The target is a transcriptional regulator of the Fnr family from Bacillus.

Target sequence: MKNKDIVHQLKKFPLLASLNKRDLEDMKQFIYWRSYHKGQILFMEDDPRERMYLLLDGFIKLEKSNEAGSMFYTDYVRPHTLFPFGGLFRDEHYHYAAEALTDIELYYIPMNIFEDLVRDNKNLLYDILNHLSDILALHEERLKRITLSHAHDRVTQAIYYLTESLGQKESNSTVINCPITAAEIAKISGTSRETVSAVLKKLRCEGVISQMNKQIMINRPEYFM

Starting minibinder sequence: MTRRQRAYIEFLQRRAARRGMSPAEASAFLERELKKLARFHASIDPNDRPLVPFGDDDRLARR

Predicted complex (target, then binder):
């Protein structure tokens, strides 16, 4: 990859829009490129938090669970998103694991270089605060919906969350390009795989969603609001 | 000292100066941050590719 192409790629990351020329050159000096195959682990919970990643292509799952599997955190990363933000400026170890849900390509940089760049750039810091506020709002919505008593409602909330986290606008619809399984939706919604499959079938029959090649297309996004 | 290590040091020195650190503060800052960078480098897969190849610049500097 040529250096000029690197600048073009970096500008696709909305959070990096505030980088000045010097900071961009500094960032380029310390960036590495890597790919991972589907299922490969980037880092584990409690590994030393030494890398900030910039996802170029594919999808990542962030995950933490207890030994019993009853306490559970998941989040997702789509292309042109930095990760992870857990423990930014504060912690020496990763808060959760990261796994490639697809084949992926990414850049990474020393975490301390990234944090120093942010510390000295007020516009970048503001953009990161706005991003964290968006993440917080989405997790507040997930928490609010945890008390839903009907499995159908929990499944539809899980689809809403995935649409907001992974969805890409395409003409008149939103597409979840990440190959999310019924088993994964069951984990997010606290339901069975069989229940998720039944809800998805109903939504397909009602024209709310379409499915092709493990991708979910949201035809009527207002249904999930 | 490698060219990459020099680049890290120069980066950190610019940050210390920008923040108005005393010489003692700057020294402690560099020591702490370079330890973090050493751990980062120990974690790099040999097949990972730096976007800026520092080695090529070393060949041109051998005059």
């Amino acid at each position: 990859m040529k250096n000029k192409d690197i600048v073009h790629q970096l500008k696709k990351f909305p959070l990096l829009a505030s980088l000045n020329k010097r900071d961009l050159e500094d960032m380029k000096q310390f960036i590495y490129w890597r790919s991972y195959h589907k299922g490969q682990i980037l880092f584990m919970e409690d590994d030393p938090r030494e890398r900030m990643y910039l996802l170029l292509d594919g999808f990542i799952k962030l995950e933490k669970s207890n030994e019993a599997g009853s306490m559970f955190y998941t989040d997702y990363v789509r292309p042109h998103t930095l990760f992870p933000f857990g423990g930014l400026f504060r912690d020496e170890h990763y808060h959760y694991a990261a796994e490639a849900l697809t084949d992926i390509e990414l850049y990474y940089i020393p975490m301390n270089i990234f944090e120093d760049l942010v510390r000295d750039n007020k516009n970048l810091l503001y953009d990161i605060l706005n991003h964290l506020s968006d993440i917080l709002a989405l997790h507040e919505e997930r928490l609010k919906r945890i008390t839903l008593s009907h499995a159908h409602d929990r499944v539809t909330q899980a689809i809403y969350y995935l649409t907001e986290s992974l969805g890409q606008k395409e003409s008149n619809s939103t597409v979840i390009n990440c190959p999310i399984t019924a088993a994964e939706i069951a984990k997010i919604s606290g339901t069975s795989r069989e229940t998720v499959s039944a809800v998805l079938k109903k939504l397909r029959c009602e024209g709310v969603i379409s499915q092709m090649n493990k991708q979910i297309m949201i035809n009527r996004p207002e249904y999930f609001m | 000292m490698t060219r990459r290590q020099r680049a890290y040091i120069e980066f950190l020195q610019r940050r210390a100066a920008r923040r108005g650190m005393s010489p003692a503060e700057a020294s402690a800052f560099l020591e702490r941050e370079l330890k973090k960078l050493a751990r980062f480098h120990a974690s790099i897969d040999p097949n990972d590719r730096p976007l800026v190849p520092f080695g090529d610049d070393d060949r041109l500097a051998r005059r």

All structures and binding effects here are computed estimates that await experimental confirmation.

Problem: The starting design is the first template, meaning the best design so far. Rate Leu37 to Thr with Arg39 to Leu as a modification to its binding.

Solution: Harmful, the prediction says. Both positions lie in the binder's second helix. Leu37 rests against target Pro110, Asn112 and Ile113, whereas the smaller, polar Thr only hydrogen-bonds to Asn112. Leu39 still touches target Glu50 but cannot form arginine's salt bridge. Either loss could be responsible.

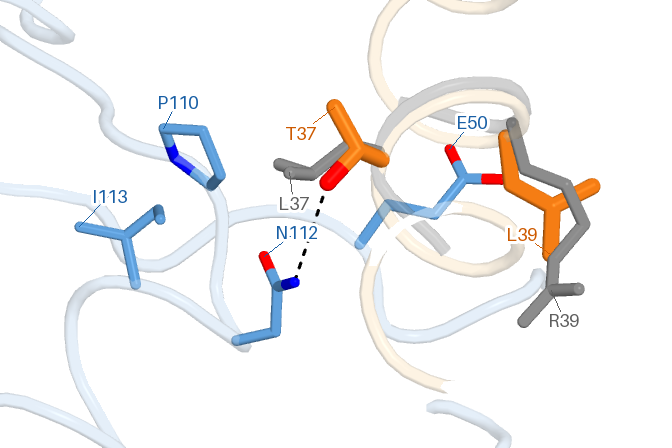
Leu37 to Thr and Arg39 to Leu, with old side chains in gray, new ones in orange, and target Glu50, Pro110, Asn112 and Ile113 in blue. Dashes in these pictures mark polar contacts in a single prediction; the description keeps to bonds found in a majority of the models.

Problem: Is the binder worse than the template after Phe29 to Tyr and Phe40 to Asn?

Solution: Yes, it is predicted to bind far worse. In the template's second helix, Phe29 only grazes target Asp116, while Phe40 nestles among target Tyr32, Arg51, Tyr108, Ile109 and Pro110. The mutant cannot be placed reliably on the target. Losing the ring at position 40 is the likelier cause, though the pair leaves this unproven.

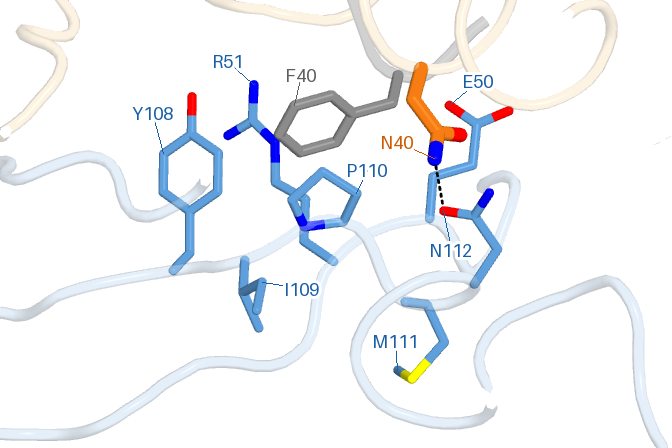
Phe40 to Asn, with target Glu50, Arg51 and Tyr108 through Asn112.

Problem: Predict the direction in which Arg19 to Tyr with His41 to Ile shifts affinity.

Solution: Downward; predicted affinity drops. Arg19, in the binder's first helix, forms salt bridges with target Asp116 and Asp120, which the neutral Tyr merely brushes. Binder His41 has a faint contact with target Tyr32, and Ile makes no lasting one. Binder Arg15 also loses its bridge to target Asp26, so reduced charge pairing is a plausible cause.

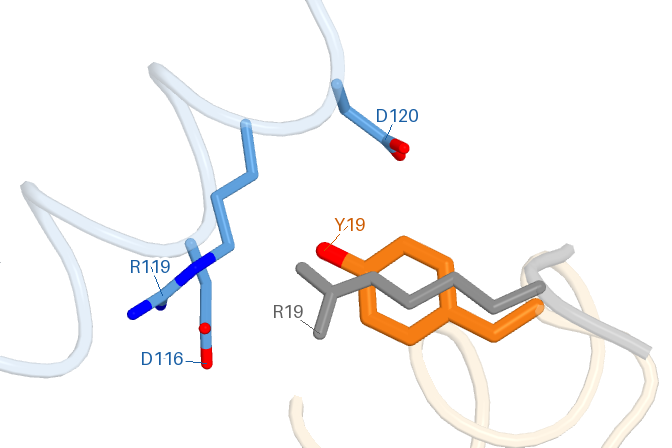
Arg19 to Tyr, with target Asp116, Arg119 and Asp120.

Problem: Is the interaction with the target likely to be reinforced by Leu34 to Arg?

Solution: No, it is expected to be undermined. Neither residue at this second-helix position steadily touches the target, so the effect may be indirect. Binder Arg4 and Val52 gain contacts, but binder Arg15 loses its bridge to target Asp26, and binder Leu37 parts from target Ile113.

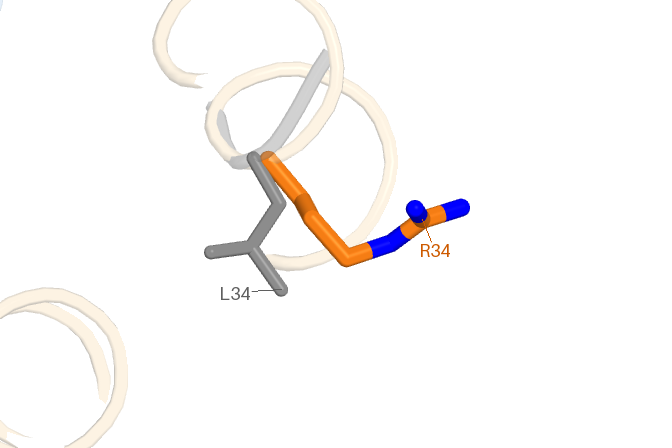
Leu34 to Arg, with no target residue near enough to draw.

Problem: How does the Arg49 to Lys mutant fare compared with the template?

Solution: It fares about equally in the model, and the template is kept. Either residue in this binder loop lies against target Trp33 and shares a backbone-to-backbone hydrogen bond with it. Such a bond needs no particular side chain, which may explain the tolerance.

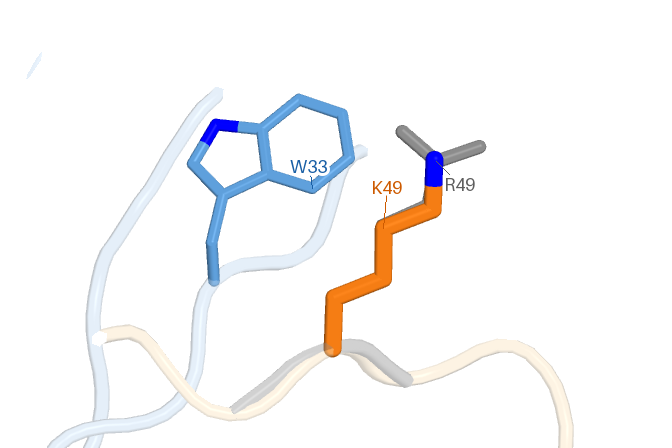
Arg49 to Lys, with target Trp33.

Problem: Rate Phe40 to His as a modification to binding.

Solution: Harmful, by the computed estimate. His keeps target Pro110 but gives up Tyr32, Arg51, Tyr108 and Ile109, and binder Lys36 leaves target Asn112. This lone substitution suggests that a smaller, more polar ring serves the largely hydrophobic site less well.

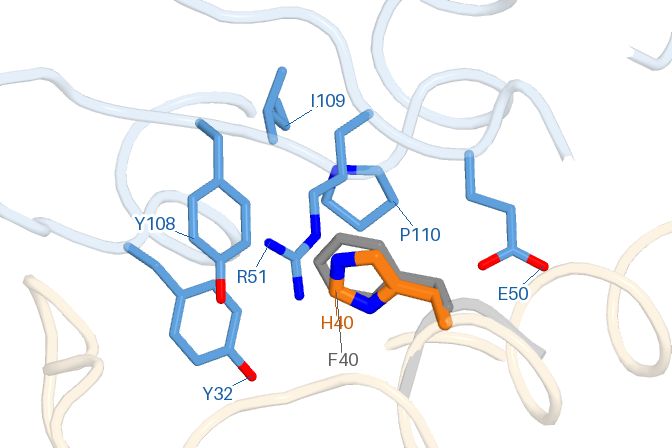
Phe40 to His, with target Tyr32, Glu50, Arg51, Tyr108, Ile109 and Pro110.

Problem: Is the binder worse than the template after Arg15 to Met and Glu33 to Gln?

Solution: No, it is predicted to bind better, and it becomes the template. In the first helix, Arg15 forms salt bridges with target Asp23, Asp26 and Asp120, while Met instead leans on target Asp116. In the second, Glu33 holds a negative charge near that same aspartate, while the neutral Gln hydrogen-bonds to it and keeps a backbone bond to target Asn112. Relieved repulsion may outweigh the lost bridges, but neither substitution can take the credit alone.

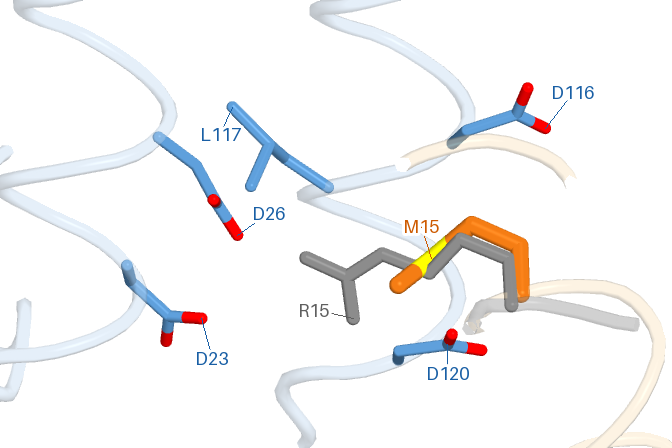
Arg15 to Met, with target Asp23, Asp26, Asp116, Leu117 and Asp120.

Problem: Predict which way Arg39 to Trp with Asp45 to Asn moves affinity.

Solution: Downward; affinity is expected to fall. The uncharged Trp forfeits the salt bridge to target Glu50 and only skims that residue and Pro48. In the binder's loop, Asp45 lies against target Arg34, which Asn scarcely reaches. A new hydrogen bond from binder Ser43 to target Glu50 apparently fails to compensate.

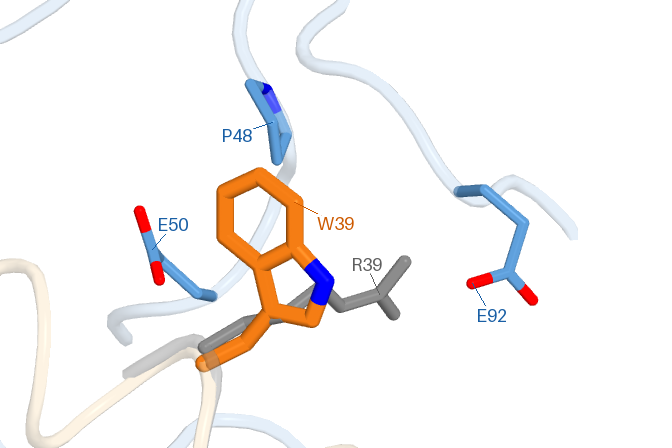
Arg39 to Trp, with target Pro48, Glu50 and Glu92.

Problem: Is the interaction likely to be reinforced by Arg19 to Asp with Gln33 to His?

Solution: No, the model has it undermined. His preserves glutamine's contacts with target Asn112 and Asp116. Binder Asp19, however, replaces salt bridges to target Asp116 and Asp120 with a like charge near Asp120, making charge reversal the more plausible cause.

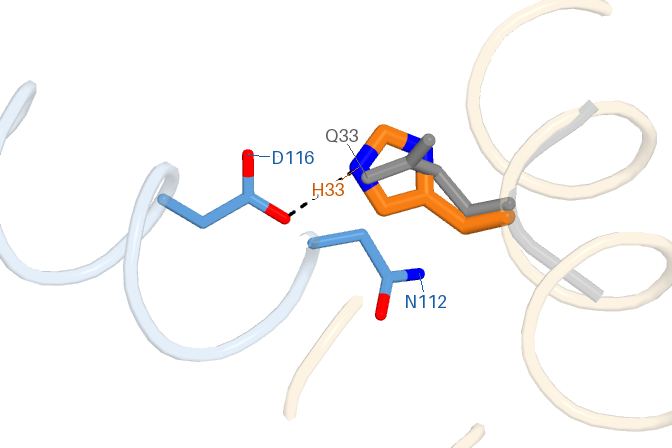
Gln33 to His, with target Asn112 and Asp116.

Problem: Briefly, how does the mutant with Arg4 to Ala and Asp48 to Asn compare with the template?

Solution: It is predicted to fare far worse, and no dependable bound arrangement emerges. The template's first-helix Arg4 hydrogen-bonds to target Tyr32, and its loop Asp48 makes a salt bridge with target Arg34 and a hydrogen bond with target Tyr108. Ala has no polar side chain and Asn has no charge, so either substitution could contribute.

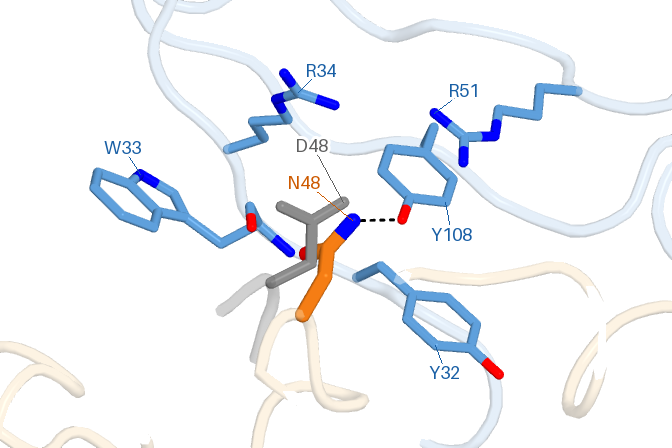
Asp48 to Asn, with target Tyr32, Trp33, Arg34, Arg51 and Tyr108.

Problem: Rate Ser43 to Thr as a modification to binding.

Solution: Neutral, according to the prediction, so Ser stays. At the end of the second helix, Thr retains the backbone hydrogen bond to target Arg51 but loses the side-chain one, while binder Phe40 picks up contact with target Glu50. These small changes may offset each other or matter little.

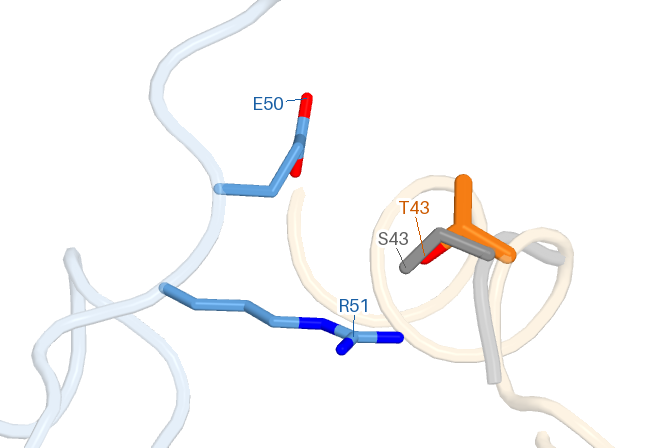
Ser43 to Thr, with target Glu50 and Arg51.

Problem: Does Phe40 to Thr make a worse binder than the template?

Solution: Yes, its computed binding is far worse. Thr touches target Pro110 and Ile113 and hydrogen-bonds to Asn112, but abandons target Tyr32, Arg51, Tyr108 and Ile109. Contacts along the binder's first helix rearrange too. As with Asn and His here, a smaller polar residue seems a poor replacement for the phenyl ring.

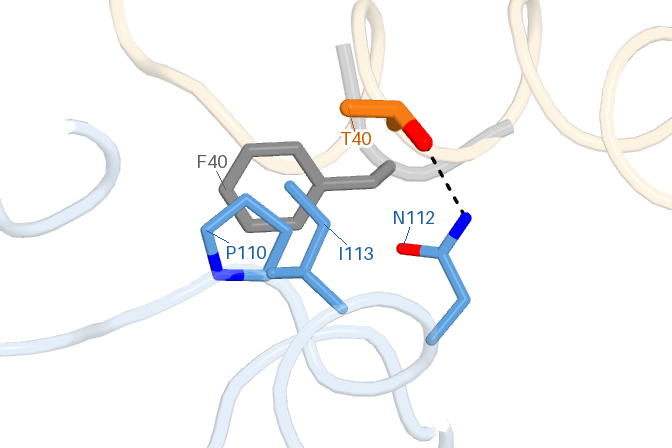
Phe40 to Thr, with the old binder overlaid on the new pose beside target Pro110, Asn112 and Ile113.

Problem: Predict the direction in which Met15 to Tyr shifts affinity.

Solution: Upward; predicted affinity rises, and this mutant becomes the template. Met reaches only target Asp116, whereas Tyr spreads across Asp116, Arg119 and Asp120. Binder Arg18 gains a salt bridge to target Asp120, and binder Arg19 trades its bonds with target Asp116 for one to the backbone of target Arg119, escaping that residue's like charge. The broad ring probably covers this helical surface better.

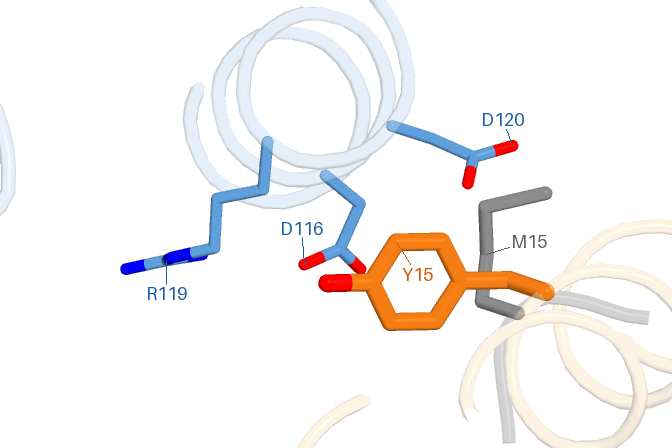
Met15 to Tyr, with target Asp116, Arg119 and Asp120.

Problem: Are Phe11 to Asn and Tyr15 to Gln together likely to reinforce the interaction?

Solution: No, they are predicted to undermine it severely. First-helix Phe11 sits among target Asp26, Phe30, Ile113, Asp116 and Leu117, while Asn retains just a glancing contact with Asp26. Binder Gln15 keeps only target Asp116. Removing both rings probably sacrifices much buried surface, though their shares cannot be separated.

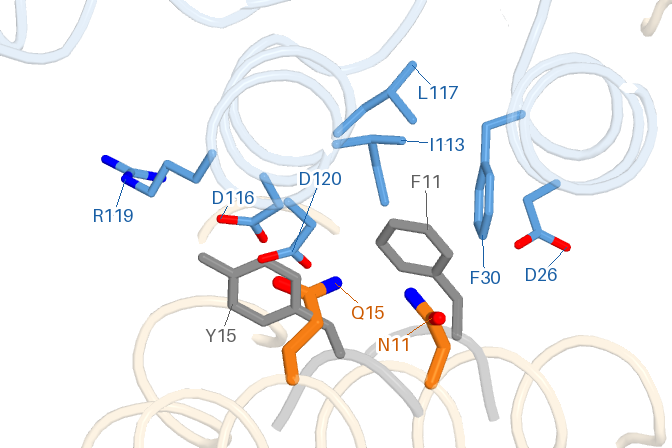
Phe11 to Asn and Tyr15 to Gln, with target Asp26, Phe30, Ile113, Asp116, Leu117, Arg119 and Asp120.

Problem: How does the Arg19 to Lys mutant fare relative to the template?

Solution: It fares worse in the prediction. Lys keeps the hydrogen bond to the backbone of target Arg119 and even adds a salt bridge to target Asp120, so the contacts do not explain the decline.

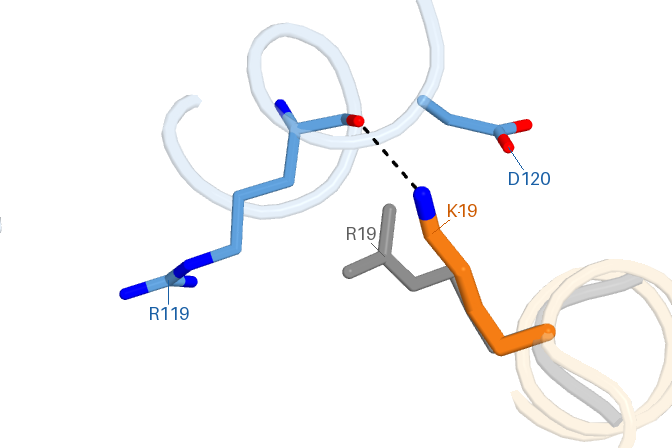
Arg19 to Lys, with target Arg119 and Asp120.

Problem: Rate Tyr8 to Asp as a modification to binding.

Solution: Beneficial, as modelled, and the mutant becomes the template. First-helix Tyr8 lies against target Phe30, Pro110 and Ile113, whereas Asp hardly meets Phe30. Binder Tyr15 gains a hydrogen bond to the backbone of target Asp116, but binder Arg4, Ala7 and Phe11 all shed contacts. The helix may settle differently, but the contacts offer no clear reason for the gain.

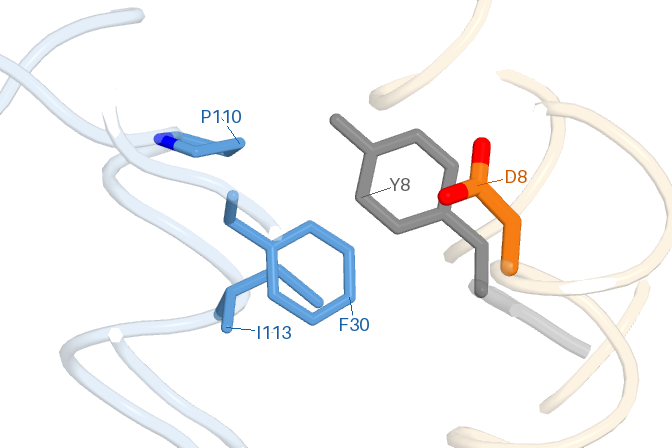
Tyr8 to Asp, with target Phe30, Pro110 and Ile113.

Problem: Applied to this template, does Ser43 to Thr give a worse binder?

Solution: No, it is expected to bind about the same, and Ser is retained. This time both the backbone and side-chain hydrogen bonds to target Arg51 survive, consistent with either small hydroxyl residue suiting the site.

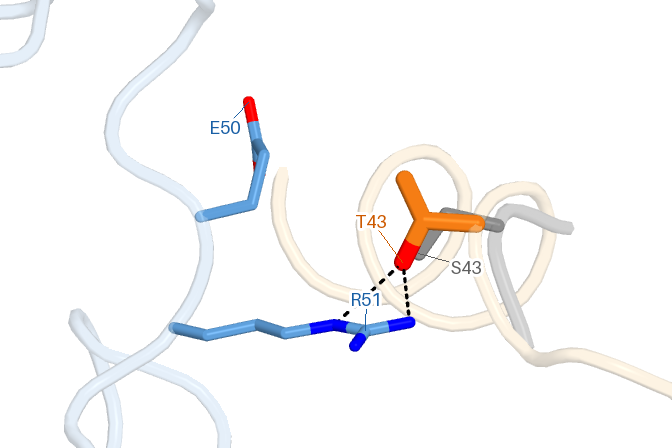
Ser43 to Thr, beside target Glu50 and Arg51.

Problem: Predict which way Leu37 to Tyr with Ser43 to Trp moves affinity.

Solution: Sharply downward in the prediction, with no trustworthy placement of the mutant. In the template, Leu37 fits against target Pro110 and Ile113, and Ser43 hydrogen-bonds to target Arg51. Both replacements are bulkier and may crowd the second helix off the target, though either could be to blame.

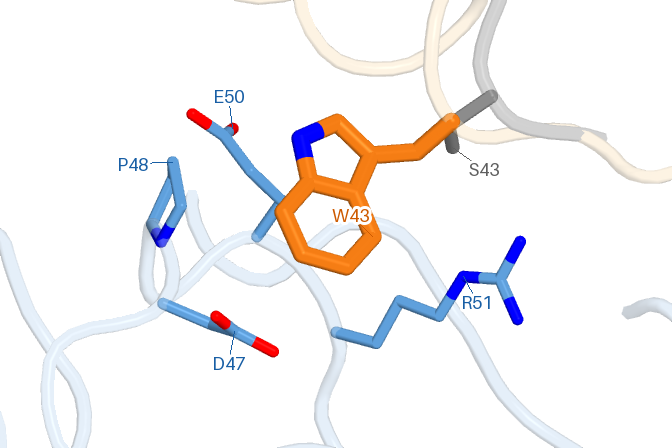
Ser43 to Trp, with target Asp47, Pro48, Glu50 and Arg51.

The best design overall carries Tyr8 to Asp, Arg15 to Tyr (by way of Met) and Glu33 to Gln. It is predicted to bind far better than the starting design, and its interface is modelled with confidence.

Final sequence: MTRRQRADIEFLQRYAARRGMSPAEASAFLERQLKKLARFHASIDPNDRPLVPFGDDDRLARR

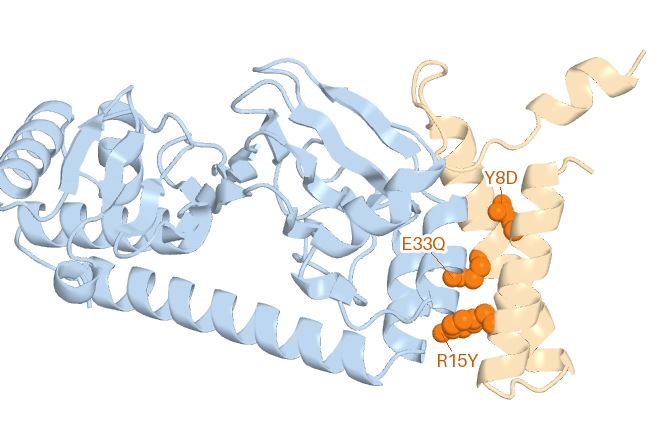
The whole final complex, with the target in pale blue, the binder in pale orange and the side chains that differ from the start as orange spheres.

The predictions favor a binder anchored by hydrophobic side chains: Phe40 in the site formed by target Tyr32, Arg51 and Tyr108 through Pro110, Leu37 on target Pro110 and Ile113, and Phe11 against target Phe30, Ile113 and Leu117. The evidence is firmest for Phe40, the only one of these substituted alone.

Around target Asp116 and Asp120, they favor a binder with a broad aromatic Tyr at 15, Arg at 19 and probably a neutral hydrogen-bonding residue such as Gln at 33. Asp is preferred to Tyr at binder position 8, for unclear reasons. Further along, binder position 43 accepts Ser or Thr facing target Arg51, binder Asp48 pairs with target Arg34, and the backbone at binder positions 49 and 51 bonds to target Trp33 and Ile31.

The predictions argue against smaller polar residues at binder position 40, Arg at 34 and even the conservative Lys at 19. Less certainly, since the evidence comes from paired substitutions, they also disfavor removing the binder's ring at 11, neutralizing 39 or 48, placing an acid at 19, and adding bulk at 37 or 43.